Engineer: An aspartate at the end of a target strand stands out, a charge among greasy side chains that pairs with an arginine of the starting minibinder. The target is the ATP-binding domain protein of an ABC transporter from Streptococcus ictaluri.

Target sequence: MFNTSILENIRMGRQTATDEEVLRAARLANVDAIVAKLPQGYQTIIGENGSKLSGGERQRISIARAFLKDAPIILLDEMSASLDVENEMAIQNSIRQLIKNKTVITVSHRMKSIEKADHIVVIDKGKVQAKGNHESLLVQSELYRNMVIKSRLSDDFSY

Starting binder: DDDDDDDDDEEDERRAEIVARAVLELKRRRGDDSPFPLALHRLNDEDGRTQITIELEEDDRDLLAEILQEMFSVPVVRLSPEDAAAAAAQ

Predicted complex (target, then binder):
Amino acid sequence: MFNTSILENIRMGRQTATDEEVLRAARLANVDAIVAKLPQGYQTIIGENGSKLSGGERQRISIARAFLKDAPIILLDEMSASLDVENEMAIQNSIRQLIKNKTVITVSHRMKSIEKADHIVVIDKGKVQAKGNHESLLVQSELYRNMVIKSRLSDDFSY
Amino acid sequence: DDDDDDDDDEEDERRAEIVARAVLELKRRRGDDSPFPLALHRLNDEDGRTQITIELEEDDRDLLAEILQEMFSVPVVRLSPEDAAAAAAQ
């Protein structure tokens, strides 16, 4: 976040964007709810690193920049879904719209997120070593079993 | 070799290969040759989208985005609270 207006912080996604395009991206990300509480609206100056905004408010501005950028590949941090329930719902709705017709990659540090998948590919030394779901890979693949065991030990020591 | 009924499986395989190649390049830059899983998850929402999930350390997220942009010559957007802080530090 830059020490400038909310409007200009969103324009960072595509600096050639018109005010109309910036405001449309803001609406898709529910930034309107943030600015409705501010007497200066979109012209409100936010502090360095967004220090005047909550984490959820900063994330909405980041999502607005993503809508304006309109990139074909989107990298999601799984940890962003651990916010409080009300913010999580609004942010999730915006993200669902953002990722429509995009290539989406979710990054996790938890093996549990991978275990739930319908199709898992185990890769070793640039080669596919096994394919399947969690249950079949536990039977078929020593590499996969070792990954799961290592993950369970790490989870036991995580807060 | 293909027919119309295999299009979804072929697309998922292409997506998986693309992501796997990016992760392999990331690991090469880190001197890491350990095995890794790559997951495809069909979202149960109105669009029926396939999402790819990978396991990475927090410090590797920016590097993966850079590698993907290099490999595909297209923008990649990262969505996290850390992305907001990094952008403000420019």
């Amino acid at each position: 976040m830059f020490n400038t207006s909310i409007l200009e912080n969103i324009r960072m996604g595509r600096q050639t964007a018109t005010d109309e395009e910036v405001l449309r991206a803001a609406r898709l990300a529910n930034v309107d709810a943030i600015v409705a509480k501010l007497p200066q609206g979109y012209q409100t100056i936010i502090g360095e690193n967004g220090s005047k905004l909550s984490g959820g408010e900063r994330q909405r501005i980041s999502i607005a920049r993503a809508f304006l950028k309109d990139a074909p590949i989107i990298l999601l941090d799984e940890m962003s879904a651990s916010l409080d329930v009300e913010n999580e719902m609004a942010i999730q709705n915006s993200i669902r719209q953002l990722i429509k017709n995009k290539t989406v990659i979710t990054v996790s540090h938890r093996m549990k997120s991978i275990e739930k998948a319908d199709h898992i590919v185990v890769i070793d030394k640039g080669k596919v070593q096994a394919k399947g779901n969690h249950e079949s890979l536990l039977v078929q693949s020593e590499l996969y079993r070792n990954m799961v065991i290592k993950s369970r030990l790490s989870d036991d020591f995580s807060y | 070799d293909d027919d119309d009924d295999d299009d979804d499986d072929e697309e998922d395989e292409r997506r998986a290969e693309i992501v796997a190649r990016a992760v392999l390049e990331l690991k090469r830059r880190r001197g890491d040759d350990s095995p890794f899983p790559l997951a495809l998850h069909r979202l149960n929402d109105e669009d029926g989208r396939t999402q790819i999930t990978i396991e990475l350390e927090e410090d590797d997220r920016d590097l993966l985005a850079e590698i993907l942009q290099e490999m595909f010559s297209v923008p990649v957007v990262r969505l996290s609270p850390e992305d907001a802080a990094a952008a403000a530090a420019q």

How does the binder sit on it?

Analyst: Its two strands pair with target strands, and a long loop runs along the strand leading to that aspartate, Asp77. These structures and all changes in binding come from computation, with nothing measured.

Engineer: What does R49I do, in the loop before the binder's second strand?

Analyst: Predicted binding is essentially unchanged. Arg49 lies against target Ile99, and isoleucine keeps that contact while adding Lys100. Binder Arg15 gains target Thr103, but binder Leu38 loses target Ile123. The parent sequence stays.

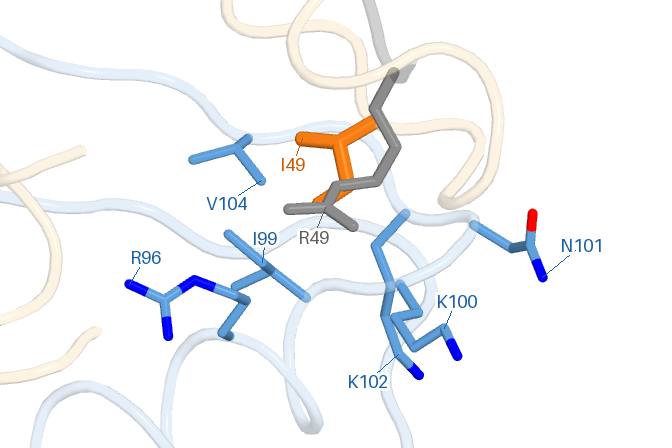
R49I, with the old side chain gray, the new one orange, and target residues including Ile99 and Lys100 blue. The close-ups each come from a single predicted structure, whose polar contacts are dashed; only those that persist from model to model count as bonds in the text.

Engineer: And R49S, at the same position?

Analyst: This candidate is predicted to bind more tightly and becomes the parent sequence. Serine only grazes target Ile99, Asn101 and Lys102. Binder Gln51 loses its hydrogen bond to target Thr106, but binder Arg15 now hydrogen-bonds to target Thr103 and the Asn101 backbone. A small polar residue may let the neighbors settle in a way that arginine and isoleucine do not.

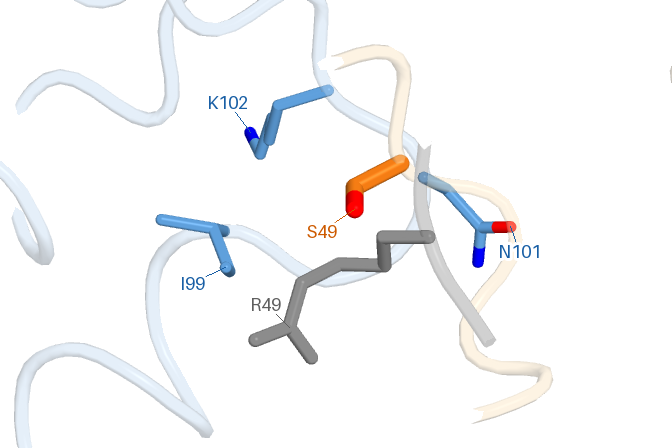
R49S near target Ile99, Asn101 and Lys102, with the old binder overlaid on the new pose.

Engineer: What about E55L, in the second strand?

Analyst: It makes no real difference to predicted binding, so it is set aside. Glu55 rests on target His109, while leucine also reaches Ser108, Met111 and Ile114. Binder Arg15 loses its bond to the target's Asn101 backbone, which may offset the added hydrophobic contact.

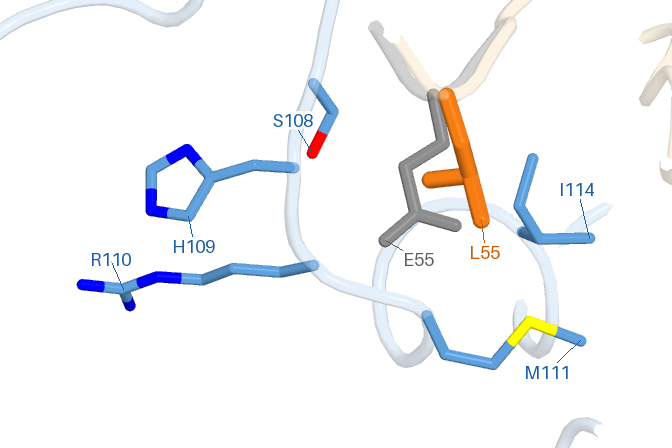
E55L beside target Ser108, His109, Met111 and Ile114.

Engineer: How does P35R fare, just before the first strand?

Analyst: The candidate is predicted to bind much more weakly. Pro35 nestles against target Asp124, Leu143 and Met147, whereas arginine merely brushes Asp124, forming no salt bridge. Binder Arg15, Leu56 and Leu68 lose contacts too. The compact, rigid ring probably both fits this patch and steadies the approach to the strand.

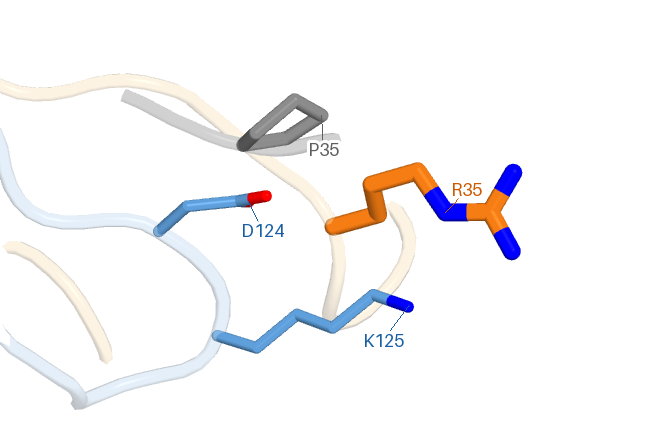
P35R near target Asp124 and Lys125, with the old binder superimposed on the new pose.

Engineer: What happens with F36Y, in the first strand?

Analyst: It is predicted to bind more weakly. Tyrosine keeps phenylalanine's backbone hydrogen bond and side-chain contact with target Ile123. Elsewhere, binder Arg42 gains target His119, and binder Arg61 stops lying against target Asp77. The contacts offer no clear explanation, though the hydroxyl may be awkward in nonpolar surroundings.

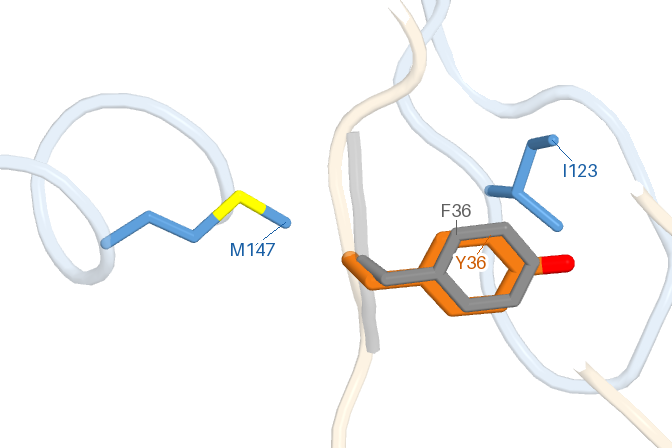
F36Y with target Ile123 and Met147.

Engineer: And V19L, in the binder's first helix?

Analyst: Much weaker binding is predicted. Both valine and leucine touch target Ile105, but binder Arg15, Pro35 and Leu68 lose their respective contacts with target Asn101, Leu143 and Ile73. Such scattered losses suggest that the longer side chain nudges the binder out of position.

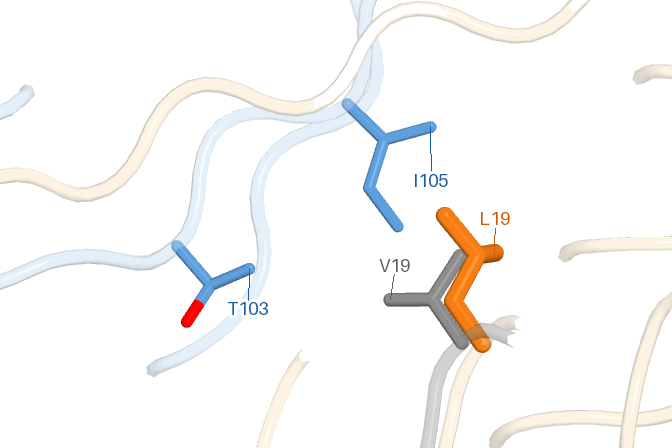
V19L beside target Thr103 and Ile105.

Engineer: What does L56A do, at the end of the second strand?

Analyst: Predicted binding holds about level, and the parent sequence stands. Alanine gives up leucine's contact with target Val107 but keeps the backbone hydrogen bond to Ser108. The backbone seems to matter more here than the side chain.

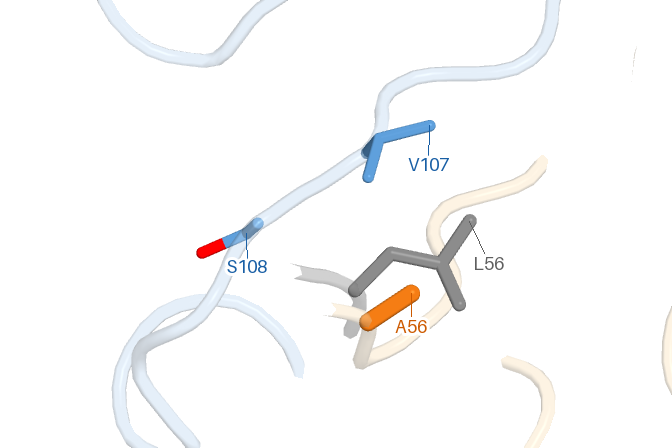
L56A with target Val107 and Ser108.

Engineer: How about L38W, in the first strand?

Analyst: This one is predicted to bind far more weakly. Tryptophan preserves leucine's backbone bond to target Val121 and contact with Ile123, and also leans on Val121. However, binder Arg61 loses its salt bridge to target Asp77, and binder Arg15 its bond to target Asn101. The bulky ring probably displaces the binder.

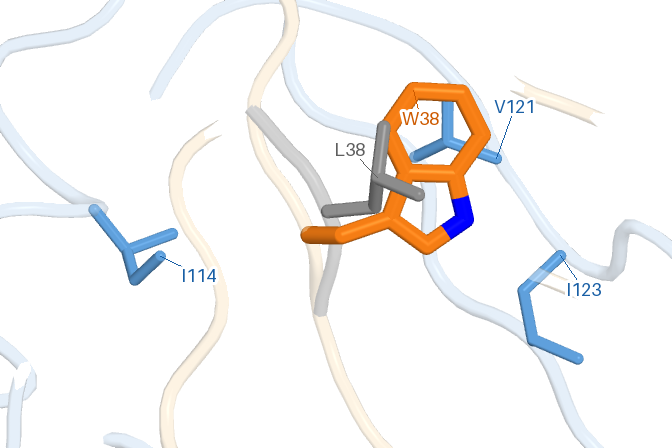
L38W among target Ile114, Val121 and Ile123.

Engineer: Back at binder position 36, what does F36D do?

Analyst: The prediction is for much weaker binding. Aspartate forms a salt bridge with target Lys150 but loses both of phenylalanine's links to Ile123. Binder Pro35 leaves its patch, and new contacts from the first helix, including binder Glu13 with target Lys131, do not compensate. Taken with tyrosine, this suggests the position prefers a wholly nonpolar side chain.

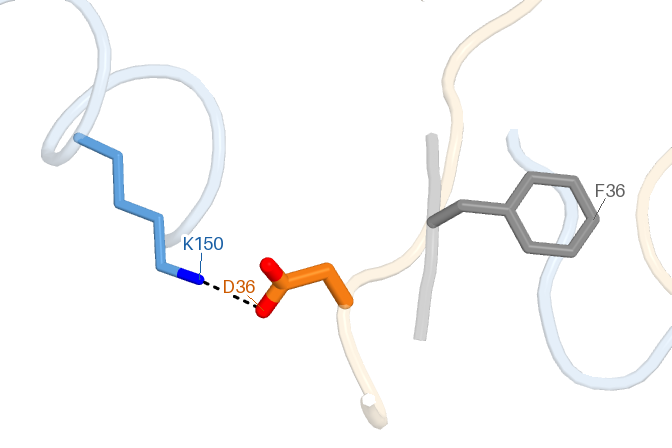
F36D and target Lys150, with the old binder overlaid on the new pose.

Engineer: What comes of L68F, in the second helix?

Analyst: It is predicted to bind about as tightly as the parent sequence, which is retained. Phenylalanine keeps leucine's contact with target Ile73 and extends to Ile105, while binder Pro35 loses target Leu143. There appears to be room for a ring, but no reward.

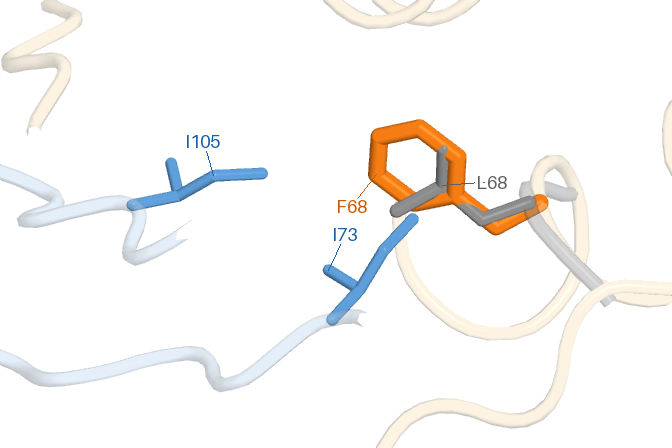
L68F beside target Ile73 and Ile105.

Engineer: And I54S, in the second strand?

Analyst: Binding is predicted to be far weaker. Serine keeps the backbone bonds to target Thr106 and Ser108 but loses isoleucine's hold on Ile105 and Val107. The salt bridge from binder Arg61 to target Asp77 also goes, and new contacts from binder Leu43 and Gln51 do not rescue it. Strand pairing here seems to need hydrophobic support.

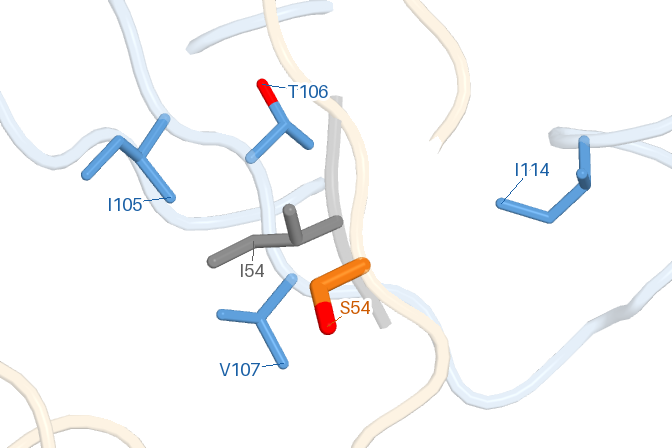
I54S with target Ile105, Thr106 and Val107.

Engineer: What about A39H, in the first strand?

Analyst: The replacement is predicted to make it bind more weakly. Histidine touches target Ile114, as alanine does, and adds Ala117, but binder Pro37 loses its own contact with Ile114. The larger, more polar ring may crowd a spot suited to a methyl group.

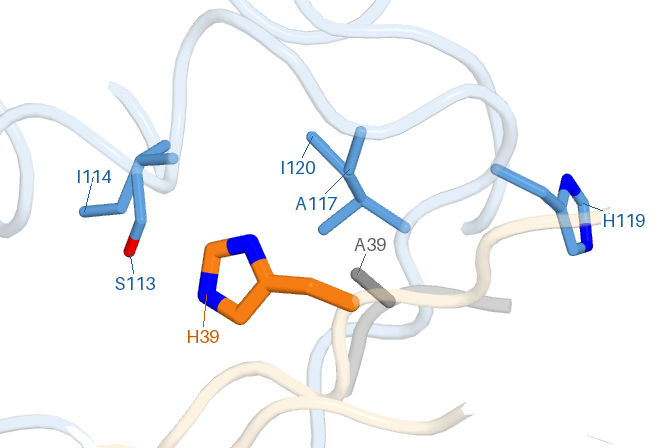
A39H near target Ile114 and Ala117.

Engineer: How does L79I fare, in the long loop?

Analyst: Predicted binding is much the same, so it is not kept. Isoleucine retains the contacts with target Ile63 and Leu76 and the backbone bond to Leu75, trading Ser62 for Ala66 and Ile74. Binder Pro35 and Leu56 lose some contact. Either aliphatic shape seems acceptable.

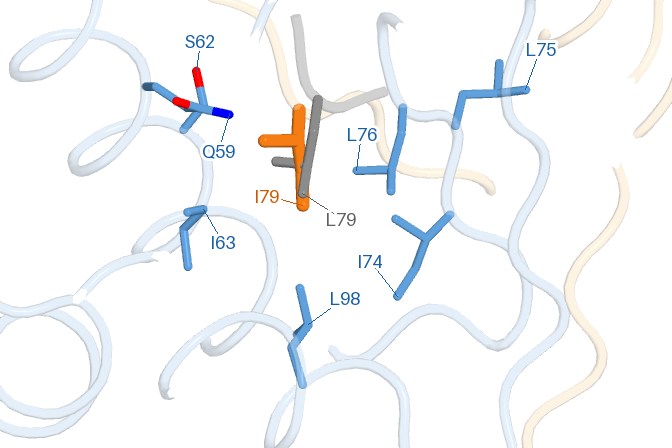
L79I among target Ser62, Ile63, Ile74, Leu75 and Leu76.

Engineer: What does A87F do, in the third helix?

Analyst: The candidate is predicted to bind more tightly, and it takes over as the parent sequence. Alanine has no lasting contact with the target, but phenylalanine reaches Leu76, Ile95, Ile99 and Val104. Binder Glu82 and Asp83 gain hydrogen bonds to target Gln59, although binder Val77 and Leu79 shed some contact. The ring probably anchors this helix by filling a vacant hydrophobic pocket.

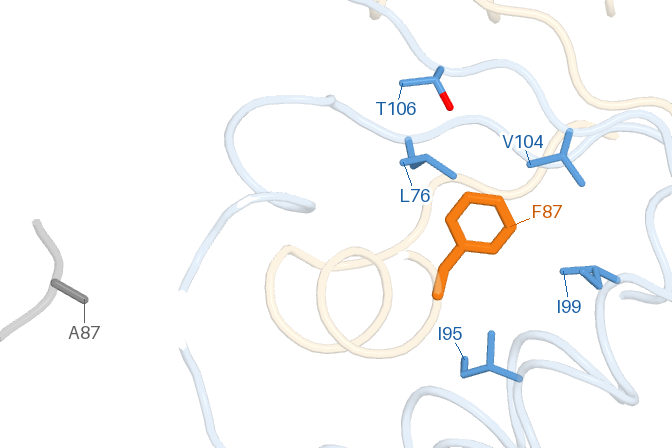
A87F with target Leu76, Ile95, Ile99 and Val104, the old binder superimposed on the new pose.

Engineer: And R42F, in the loop after the first strand?

Analyst: It is predicted to bind much more weakly. Arginine only skims target Asp118, and phenylalanine settles on His119 instead. Farther away, binder Val77, Pro81 and Glu82 lose their respective contacts with target Lys69, Ser80 and Gln59. Removing a positive charge near Asp118 may hurt, but the local contacts do not explain so large a drop.

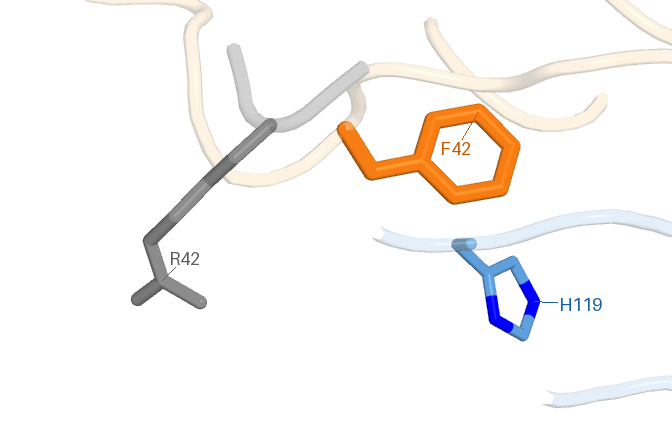
R42F beside target His119, with the old binder overlaid on the new pose.

Engineer: What happens with P75D, in the long loop?

Analyst: Predicted binding barely moves, and the parent sequence stays. Proline touches target Lys69, Ala71 and Pro72. Aspartate lets go of Pro72 and forms a salt bridge with Lys69, while binder Val77 regains target Ile74. The charge pair may only repay the cost of losing proline's rigidity and contact.

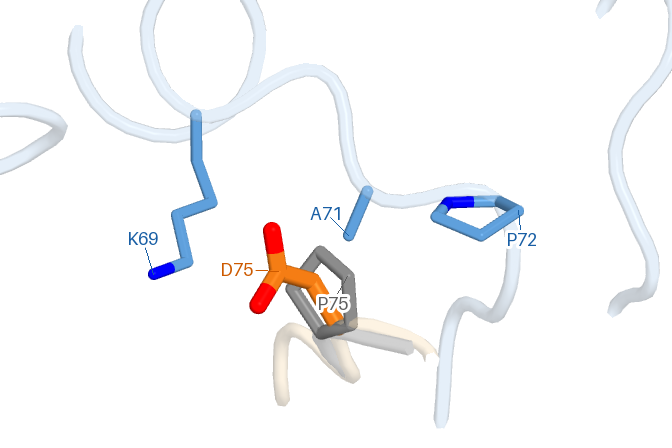
P75D with target Lys69, Ala71 and Pro72.

Engineer: Which design comes out best overall?

Analyst: The one carrying R49S and A87F. It is predicted to bind much more tightly than the starting design, with a confidently modelled interface.

Final binder: DDDDDDDDDEEDERRAEIVARAVLELKRRRGDDSPFPLALHRLNDEDGSTQITIELEEDDRDLLAEILQEMFSVPVVRLSPEDAAAFAAQ

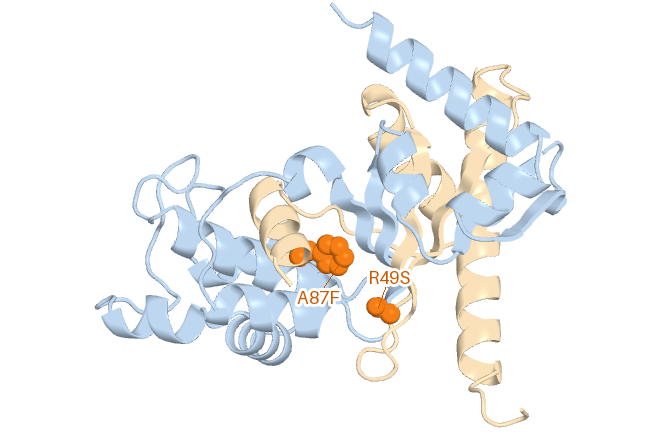
The final complex, with the target pale blue, the binder pale orange, and the side chains changed by R49S and A87F as orange spheres.

Engineer: So what does this target want from a binder?

Analyst: The predictions favor backbone pairing with the target's strands, backed by well-fitted hydrophobic side chains: binder Ile54 on target Ile105 and Val107, binder Phe36 and Leu38 on target Ile123, and binder Pro35 on target Met147. They also favor an aromatic ring at binder position 87, in the pocket formed by target Leu76, Ile95, Ile99 and Val104.

Among polar residues, they favor a small serine at binder position 49 and keeping binder Arg42, and the best design links binder Arg15 to target Asn101 and Thr103, and binder Arg61 to target Asp77. Binder positions 55, 56, 68, 75 and 79 tolerate the replacements tried. The predictions argue against extra bulk at binder positions 19, 38 and 39, against polar replacements at 35, 36 and 54, and against giving up strand pairing for a new salt bridge.